# Mutating a minibinder against an Allofrancisella lysozyme inhibitor domain

The surface covered by the binder lay across several strands and neighboring loops of a C-type lysozyme inhibitor domain-containing protein from Allofrancisella. It mixed leucine, valine, proline and aromatic side chains with serines, aspartates and an arginine. Every structure and binding effect described here was computed, not measured.

Target sequence: MRKIKCLSIYFLLFIYACLECYSYALDVEKDAQSIFVDNKKEEIILTFYSLSDKSLSFIKLIYQGKEYTLPQVVSADGARFDDGRDIAIWLKGDRLYLDKNNQTFQRKEFFLDTSK

Starting binder sequence: GSEDEAAAAADYDAENASAEDIASFAFIYEARRRLKAPGLSNGELDAILDKIKSRYKKAKNPRTKRQLLDLYLTVKYIRDSQ

A model of the two together, with the target as the first chain:
Amino acid sequence: MRKIKCLSIYFLLFIYACLECYSYALDVEKDAQSIFVDNKKEEIILTFYSLSDKSLSFIKLIYQGKEYTLPQVVSADGARFDDGRDIAIWLKGDRLYLDKNNQTFQRKEFFLDTSK
Amino acid sequence: GSEDEAAAAADYDAENASAEDIASFAFIYEARRRLKAPGLSNGELDAILDKIKSRYKKAKNPRTKRQLLDLYLTVKYIRDSQ
């Protein structure tokens, strides 16, 4: 069990932590939607979401008929979103760089479609 | 070969797992179990949402962040449906 070492101890701590009282959760807001295209007319539909206090930022990405949900992760330049599994994107200016299967040598470049 | 494949597949081995990632996994597991049980109040759901948000802000591992986000959206959907 490489990923989980003391599950039962954390289980007990989780039970005690759930006794806290909170007010209402913040609303999830749809901030923007953009379409990106490559030179082969493939299309990425990108929708930005955040909590109303901006503490959580993520995107929903539609590419090749599949929908992906990607949280924002640390990036030195531009914005990076990564589902930790199949797909990551890097946004800089009007360009989108897509890495599928987490292999950067297969990176694809897309451009913002301003015709919409 | 197979040794390279095993190394590439071991992205969550013990040396790379943080205490924060382990705690978040335990939290996610128990929250999902609680969500299957009846009798969740909006107050309890709101508490779970705040805990998810707190852990999401601290998480650096993209897989952990994705699992917390998936749980957040699930709990939010349930909360909004009550």
């Amino acid at each position: 069990m490489r990923k989980i070492k003391c599950l039962s101890i954390y289980f007990l701590l989780f039970i005690y932590a759930c006794l806290e009282c909170y007010s209402y959760a913040l609303d999830v807001e749809k901030d923007a939607q953009s379409i990106f295209v490559d030179n082969k007319k493939e299309e990425i539909i990108l929708t930005f979401y955040s909590l109303s206090d901006k503490s959580l930022s993520f995107i929903k990405l539609i590419y090749q008929g599949k929908e992906y949900t990607l949280p924002q992760v640390v990036s030195a330049d531009g914005a990076r979103f990564d589902d930790g599994r199949d797909i990551a994107i890097w946004l800089k200016g009007d360009r989108l760089y897509l890495d599928k299967n987490n292999q950067t040598f297969q990176r694809k470049e897309f451009f913002l479609d301003t015709s919409k | 070969g197979s040794e390279d494949e095993a190394a590439a597949a071991a992205d969550y081995d013990a040396e790379n797992a943080s205490a924060e990632d382990i705690a978040s996994f335990a939290f996610i597991y128990e929250a999902r179990r609680r969500l299957k049980a009846p009798g969740l109040s909006n107050g309890e759901l709101d508490a779970i949402l705040d805990k998810i948000k707190s852990r999401y802000k601290k998480a650096k591992n993209p897989r952990t962040k994705r699992q917390l986000l998936d749980l957040y959206l699930t709990v939010k959907y349930i909360r909004d449906s009550q």

The starting design, a helical minibinder of 82 residues, could not be placed on the target with confidence. Each step mutated the running best and was compared with it. All mutations were in the binder.

## Step 1: D13G

In this binder, D13G did not appreciably alter predicted binding. It removed a negative charge from a binder loop and allowed more backbone freedom, but the pose was uncertain with either residue. The starting design remained the running best.

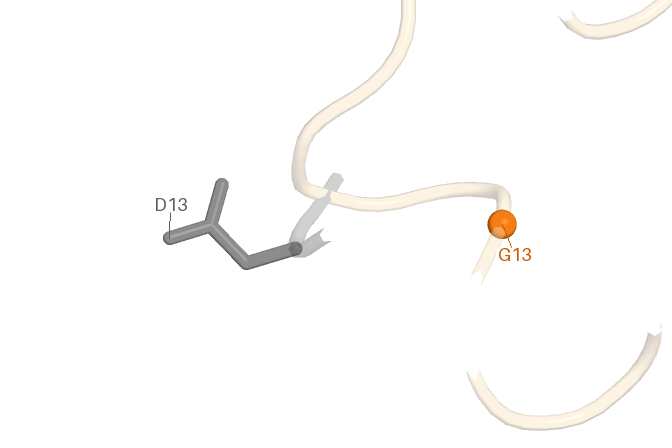
D13G, with the old binder laid onto the new pose, old side chain gray and new orange; target residues, blue in these close-ups, are too distant to appear. Each close-up shows one of several predicted models, with close polar atoms joined by dashes; only those that persist from model to model count as bonds in the text.

## Step 2: R66Y

Applied to the running best, R66Y favored binding in the prediction. A defined pose emerged, with the binder's Tyr66, in helix 4, lying against the target's Pro71, Asp83 and Arg85. An aromatic ring can cover a proline and the flat end of an arginine, whereas the original arginine may have been repelled by the target's Arg85. R66Y was carried forward.

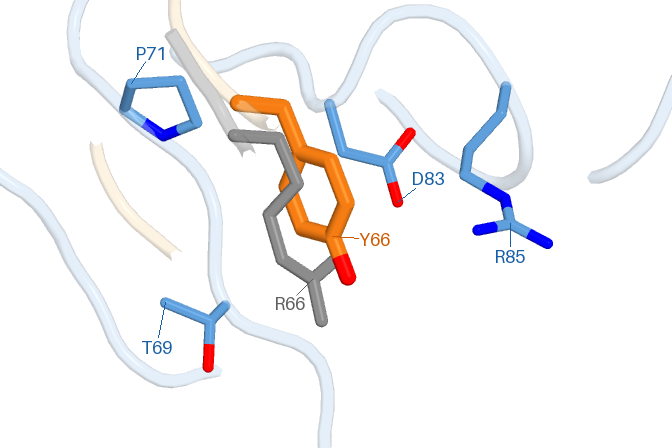
R66Y beside the target's Thr69, Pro71, Asp83 and Arg85.

## Step 3: R79Q

R79Q was unfavorable for predicted binding. The binder's Arg79, late in helix 4, had only grazed the target's Tyr24, and glutamine made no consistent contact. Losing so marginal a contact did not readily explain the decline. Arginine was retained.

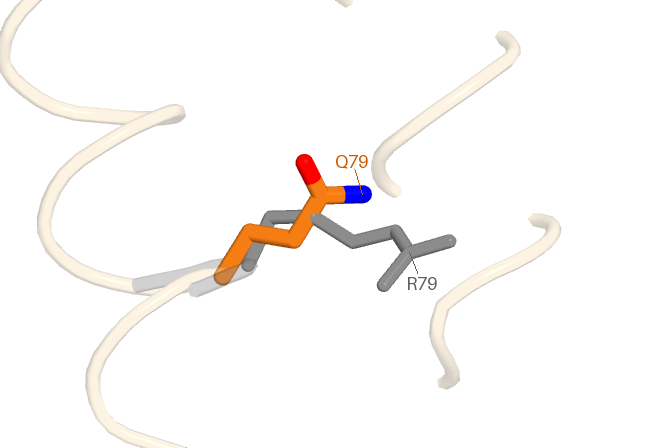
R79Q, with the old binder laid onto the new pose and no target residue near enough to draw.

## Step 4: Y56M

In this binder, Y56M sharply reduced predicted binding. The binder's Tyr56, in helix 3, had rested on the target's Leu56 and Pro71 and hydrogen-bonded to the backbone of its Ser57. With methionine, the pose became unreliable. A flexible side chain with no hydroxyl may have been a poor substitute in this design, although packing and hydrogen bonding could not be separated. The mutation was dropped.

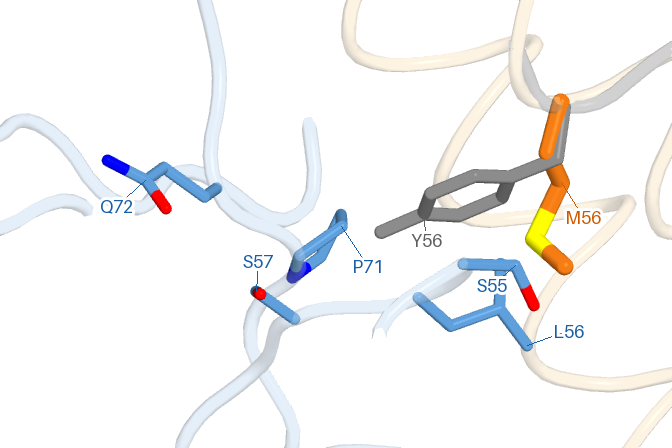
Y56M, with the variant laid onto the earlier pose, near the target's Leu56, Ser57 and Pro71.

## Step 5: Y66P

Applied to the running best, Y66P disfavored binding in the model. The ring that had covered the target's Pro71, Asp83 and Arg85 was gone, and so was confidence in the pose. Proline has little reach and lacks the backbone NH that supports a helix, so it probably both uncovered the patch and disturbed helix 4. The binder kept Tyr66.

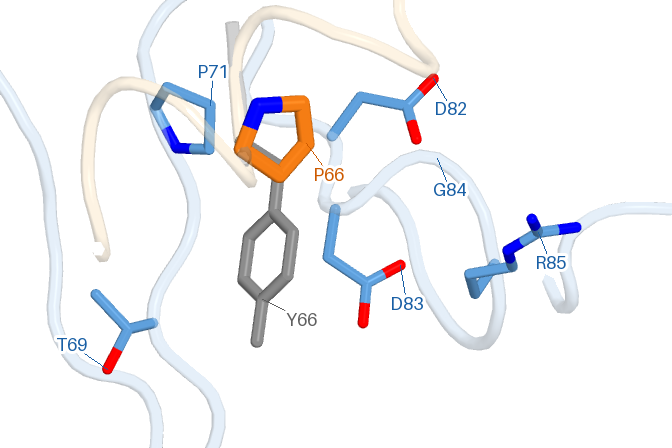
Y66P near the target's Pro71, Asp83 and Arg85.

## Step 6: Y56H, R63M and K65P

Together, Y56H, R63M and K65P were strongly unfavorable for predicted binding, and the placement became uncertain. The binder's Tyr56 had touched the target's Leu56, Ser57 and Pro71. In helix 4, the binder's Arg63 had lain against the target's Gly84, and its Lys65 against Pro71.

Methionine removed a positive charge close to the target's Arg85, which might have helped alone. However, histidine offered a smaller, more polar ring, and proline could have strained the helix. No single mutation could be blamed, and none was kept.

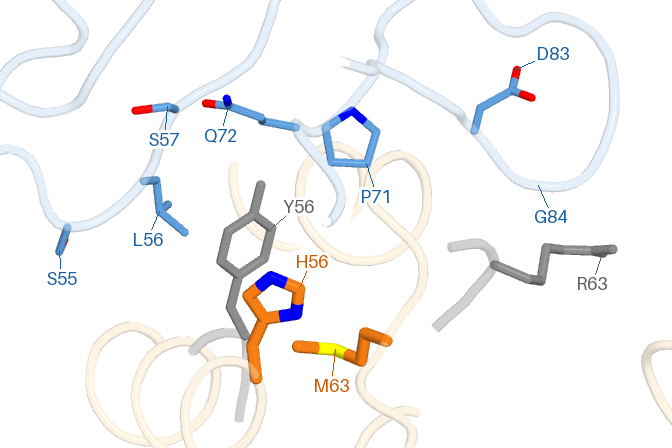
Y56H and R63M, with the variant laid onto the earlier pose, near the target's Leu56, Ser57, Pro71 and Gly84.

## Step 7: L69T

In this binder, L69T greatly weakened computed binding. The binder's Leu69, in helix 4, had sat against the target's Phe58, Thr69 and Pro71, a largely nonpolar patch on the strands. With threonine, no dependable pose was found. Being shorter, more polar and less suited to helices, it probably left the patch poorly covered. Leucine stayed.

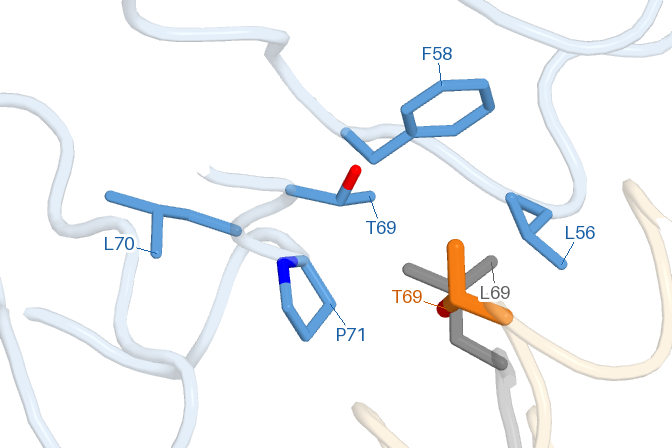
L69T facing the target's Phe58, Thr69 and Pro71.

## Step 8: L69Y

Applied to the running best, L69Y strongly disfavored predicted binding. The pose again became uncertain, this time with a larger side chain replacing the leucine that had met the target's Phe58, Thr69 and Pro71. Taken with the threonine result, this suggested a space suited to leucine's size and shape, with little tolerance for a long, rigid ring or a hydroxyl. The mutation was discarded.

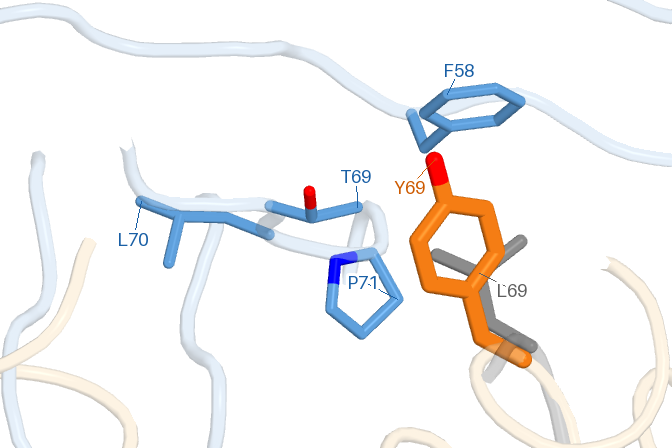
L69Y, with the variant laid onto the earlier pose, near the target's Phe58, Thr69 and Pro71.

## Step 9: R79F

R79F was roughly neutral for predicted binding. The binder's Phe79 settled against the target's Tyr24, which arginine had only brushed, yet the fuller contact brought no clear gain. Since phenylalanine was tolerated and glutamine was not, a large side chain may have mattered more here than a positive charge. The running best was unchanged.

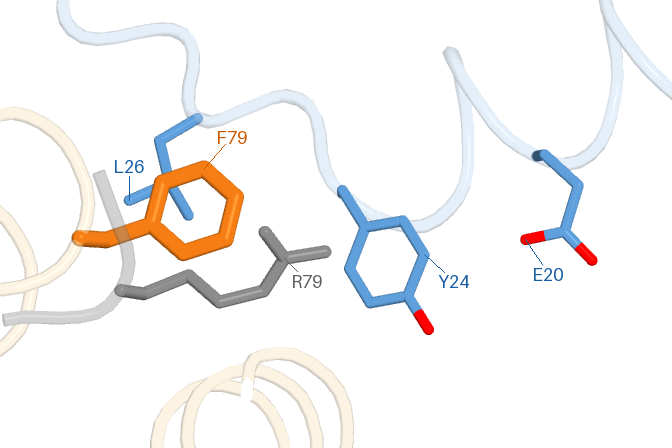
R79F with the target's Glu20, Tyr24 and Leu26.

## Step 10: P62A

In this binder, P62A left predicted binding about the same. The binder's Pro62, at the start of helix 4, had touched the target's Val73 and Asp82, while alanine kept only the Asp82 contact. The Val73 contact therefore seemed to contribute little. Proline, which fits well at the beginning of a helix, was retained.

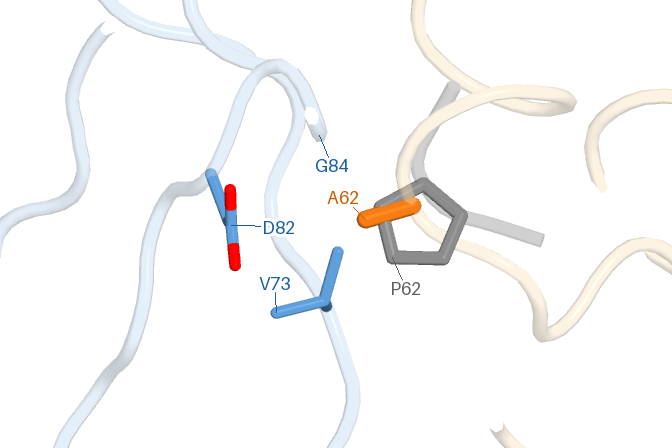
P62A near the target's Val73, Asp82 and Gly84.

## Step 11: D46Q, K57F and L69M

Applied to the running best, the combination of D46Q, K57F and L69M disfavored predicted binding and left the pose in doubt. In helix 3, the binder's Asp46 and Lys57 had only skimmed the target's Tyr24 and Ser55, respectively. The binder's Leu69 had been more fully engaged, with the target's Phe58, Thr69 and Pro71. Its earlier sensitivity made the flexible methionine a plausible cause, but that mutation was not tested alone. All three were dropped.

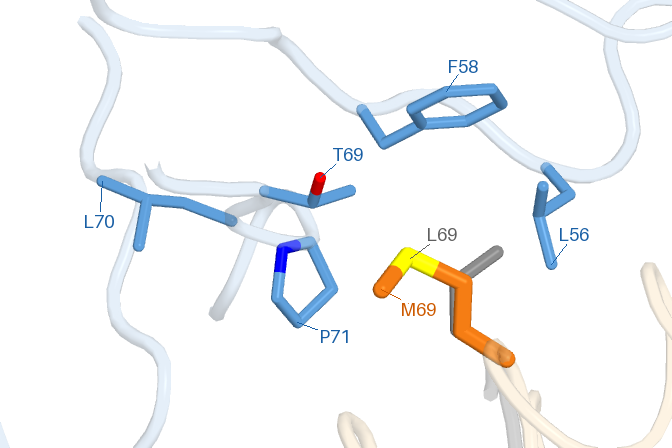
L69M beside the target's Leu56, Phe58, Thr69 and Pro71.

## Step 12: K57N

K57N was favorable for predicted binding. Like the lysine before it, the binder's Asn57 made only faint contact with the target's Ser55. Elsewhere, the binder's Lys53 gained a hydrogen bond to that serine, and its Tyr72 lost contact with the target's Leu56. A shorter, uncharged neighbor may have let Lys53 settle, though the contacts gave only a partial explanation. K57N joined the running best.

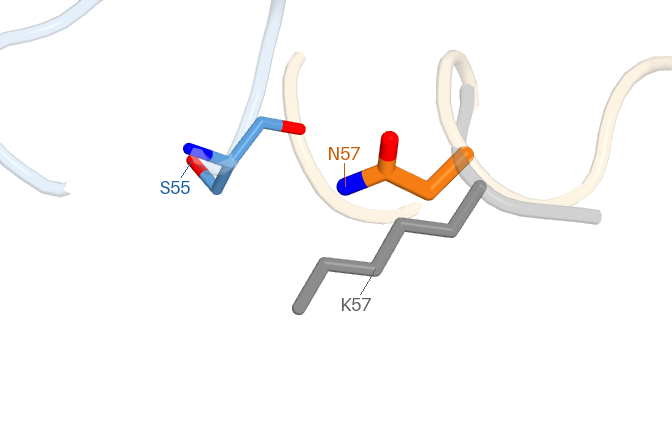
K57N next to the target's Ser55.

## Step 13: Y72F

In this binder, Y72F greatly boosted predicted binding. The binder's Tyr72, in helix 4, had touched the target's Leu51, and phenylalanine reached both Leu51 and the target's Leu56. A hydroxyl is costly to bury among leucines, so removing it probably let the ring sit more comfortably.

The binder's Lys65 also gained a hydrogen bond to the backbone of the target's Gln72, while its Lys53 lost the bond to Ser55. Y72F was carried forward.

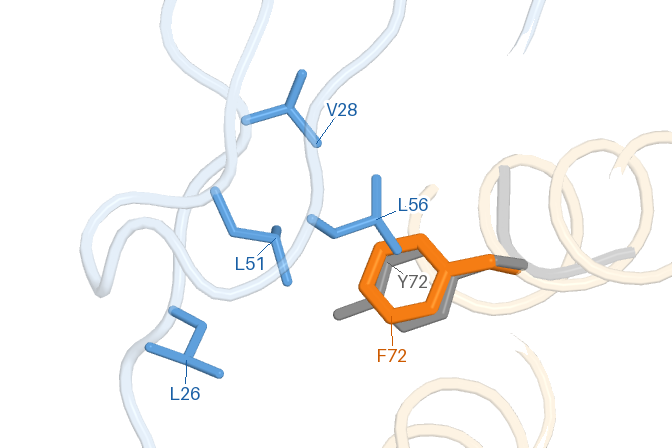
Y72F among the target's Leu26, Val28, Leu51 and Leu56.

## Step 14: A9E

Applied to the running best, A9E was essentially binding-neutral in the prediction. Neither alanine nor glutamate at this position in helix 1 made lasting contact with the target, so the added charge presumably had little to act on. Alanine was kept.

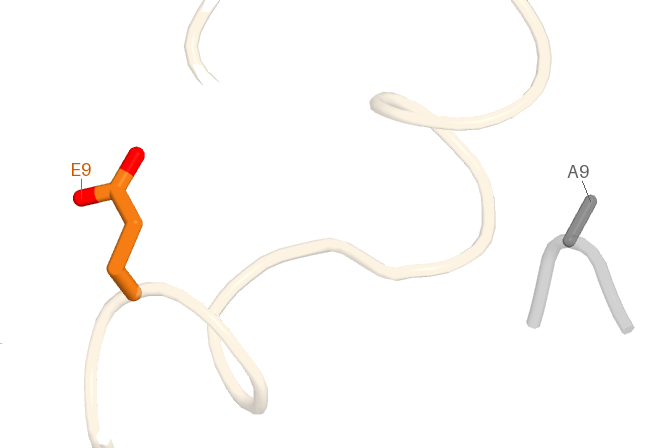
A9E, with the old binder laid onto the new pose and no target residue within drawing range.

## Step 15: K76Q

K76Q was highly unfavorable for predicted binding. The binder's Lys76, in helix 4, had formed a salt bridge with the target's Asp27 and a hydrogen bond to the backbone of its Leu26. Neutral glutamine made neither and instead lay against the target's Val28.

The binder's Arg79 took over both interactions, but evidently did not compensate. The binder's Lys65 traded its bond to the target's Gln72 for contact with Val73, and its Phe72 lost contact with the target's Leu56. The exact placement of the positive charge seemed to matter, and lysine stayed.

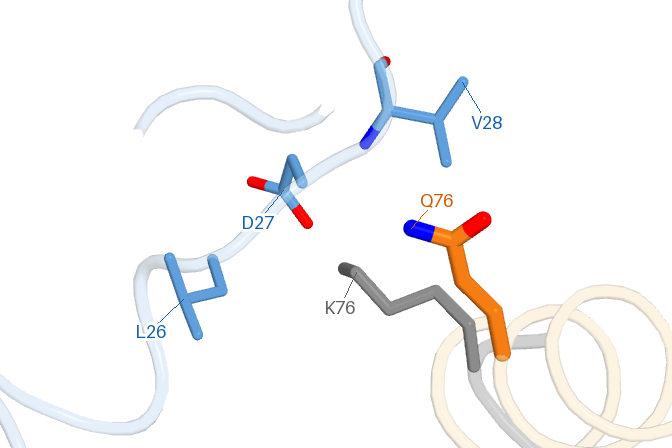
K76Q beside the target's Leu26, Asp27 and Val28.

## Step 16: Y56L, N57I and K60R

In this binder, Y56L, N57I and K60R together boosted predicted binding. The binder's Leu56 kept contact with the target's Leu56 but gave up the tyrosine's contact with Pro71 and its hydrogen bonds, by then to the backbones of both Ser57 and Gln72. The binder's Ile57 rested against the target's Ser55, replacing a backbone hydrogen bond that Asn57 had acquired. In the following loop, the binder's Arg60 grazed the target's Val74, where lysine had made no regular contact.

The binder's Arg63 and Lys65 also lost hydrogen bonds to the target's backbone, and its Phe72 lost contact with the target's Leu56. These losses left the gain largely unexplained, and no mutation could be credited alone. Tyrosine at binder position 56 was evidently dispensable in this context. All three mutations were kept.

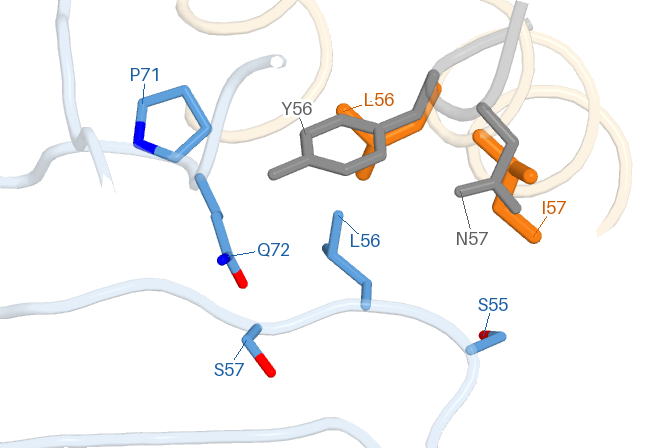
Y56L and N57I near the target's Ser55, Leu56, Ser57, Pro71 and Gln72.

## The resulting design

Step 16 gave the best design overall, with a confidently modelled interface and far better predicted binding than the start. It differed from the starting sequence by Y56L, K57I, K60R, R66Y and Y72F.

Final binder sequence: GSEDEAAAAADYDAENASAEDIASFAFIYEARRRLKAPGLSNGELDAILDKIKSRLIKARNPRTKYQLLDLFLTVKYIRDSQ

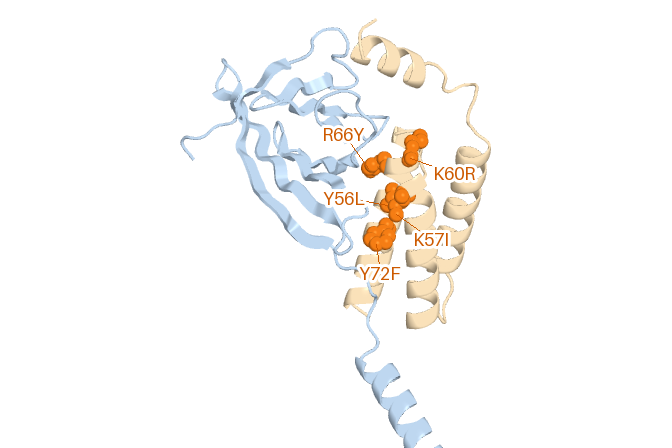
The whole final complex, with the target pale blue, the binder pale orange and the side chains that differ from the start as orange spheres.

## What the predictions favored against this target

Helix 4 carried much of the modelled interface. The predictions favored tyrosine at binder position 66, covering the target's Pro71, Asp83 and Arg85 and, in the final design, hydrogen-bonding to Arg85. They favored leucine at 69 against the target's Phe58, Thr69 and Pro71, phenylalanine at 72 against its Leu51 and Tyr24, and lysine at 76 paired with its Asp27.

Helix 3 supported these contacts, with the binder's Leu56 and Ile57, selected together with Arg60, meeting the target's Leu56 and Ser55. Other contacts were never tested singly: the binder's Asp46, Leu49 and Asp50 met the target's Tyr24, its Lys53 formed a salt bridge with the target's Asp53, and its Leu73 touched Phe58.

The predictions argued against proline at binder position 66, threonine or tyrosine at 69, a hydroxyl on the ring at 72, methionine at 56, and glutamine at 76 or 79. Overall, they favored closely fitting nonpolar side chains over the target's strands and a well-placed positive charge beside its Asp27.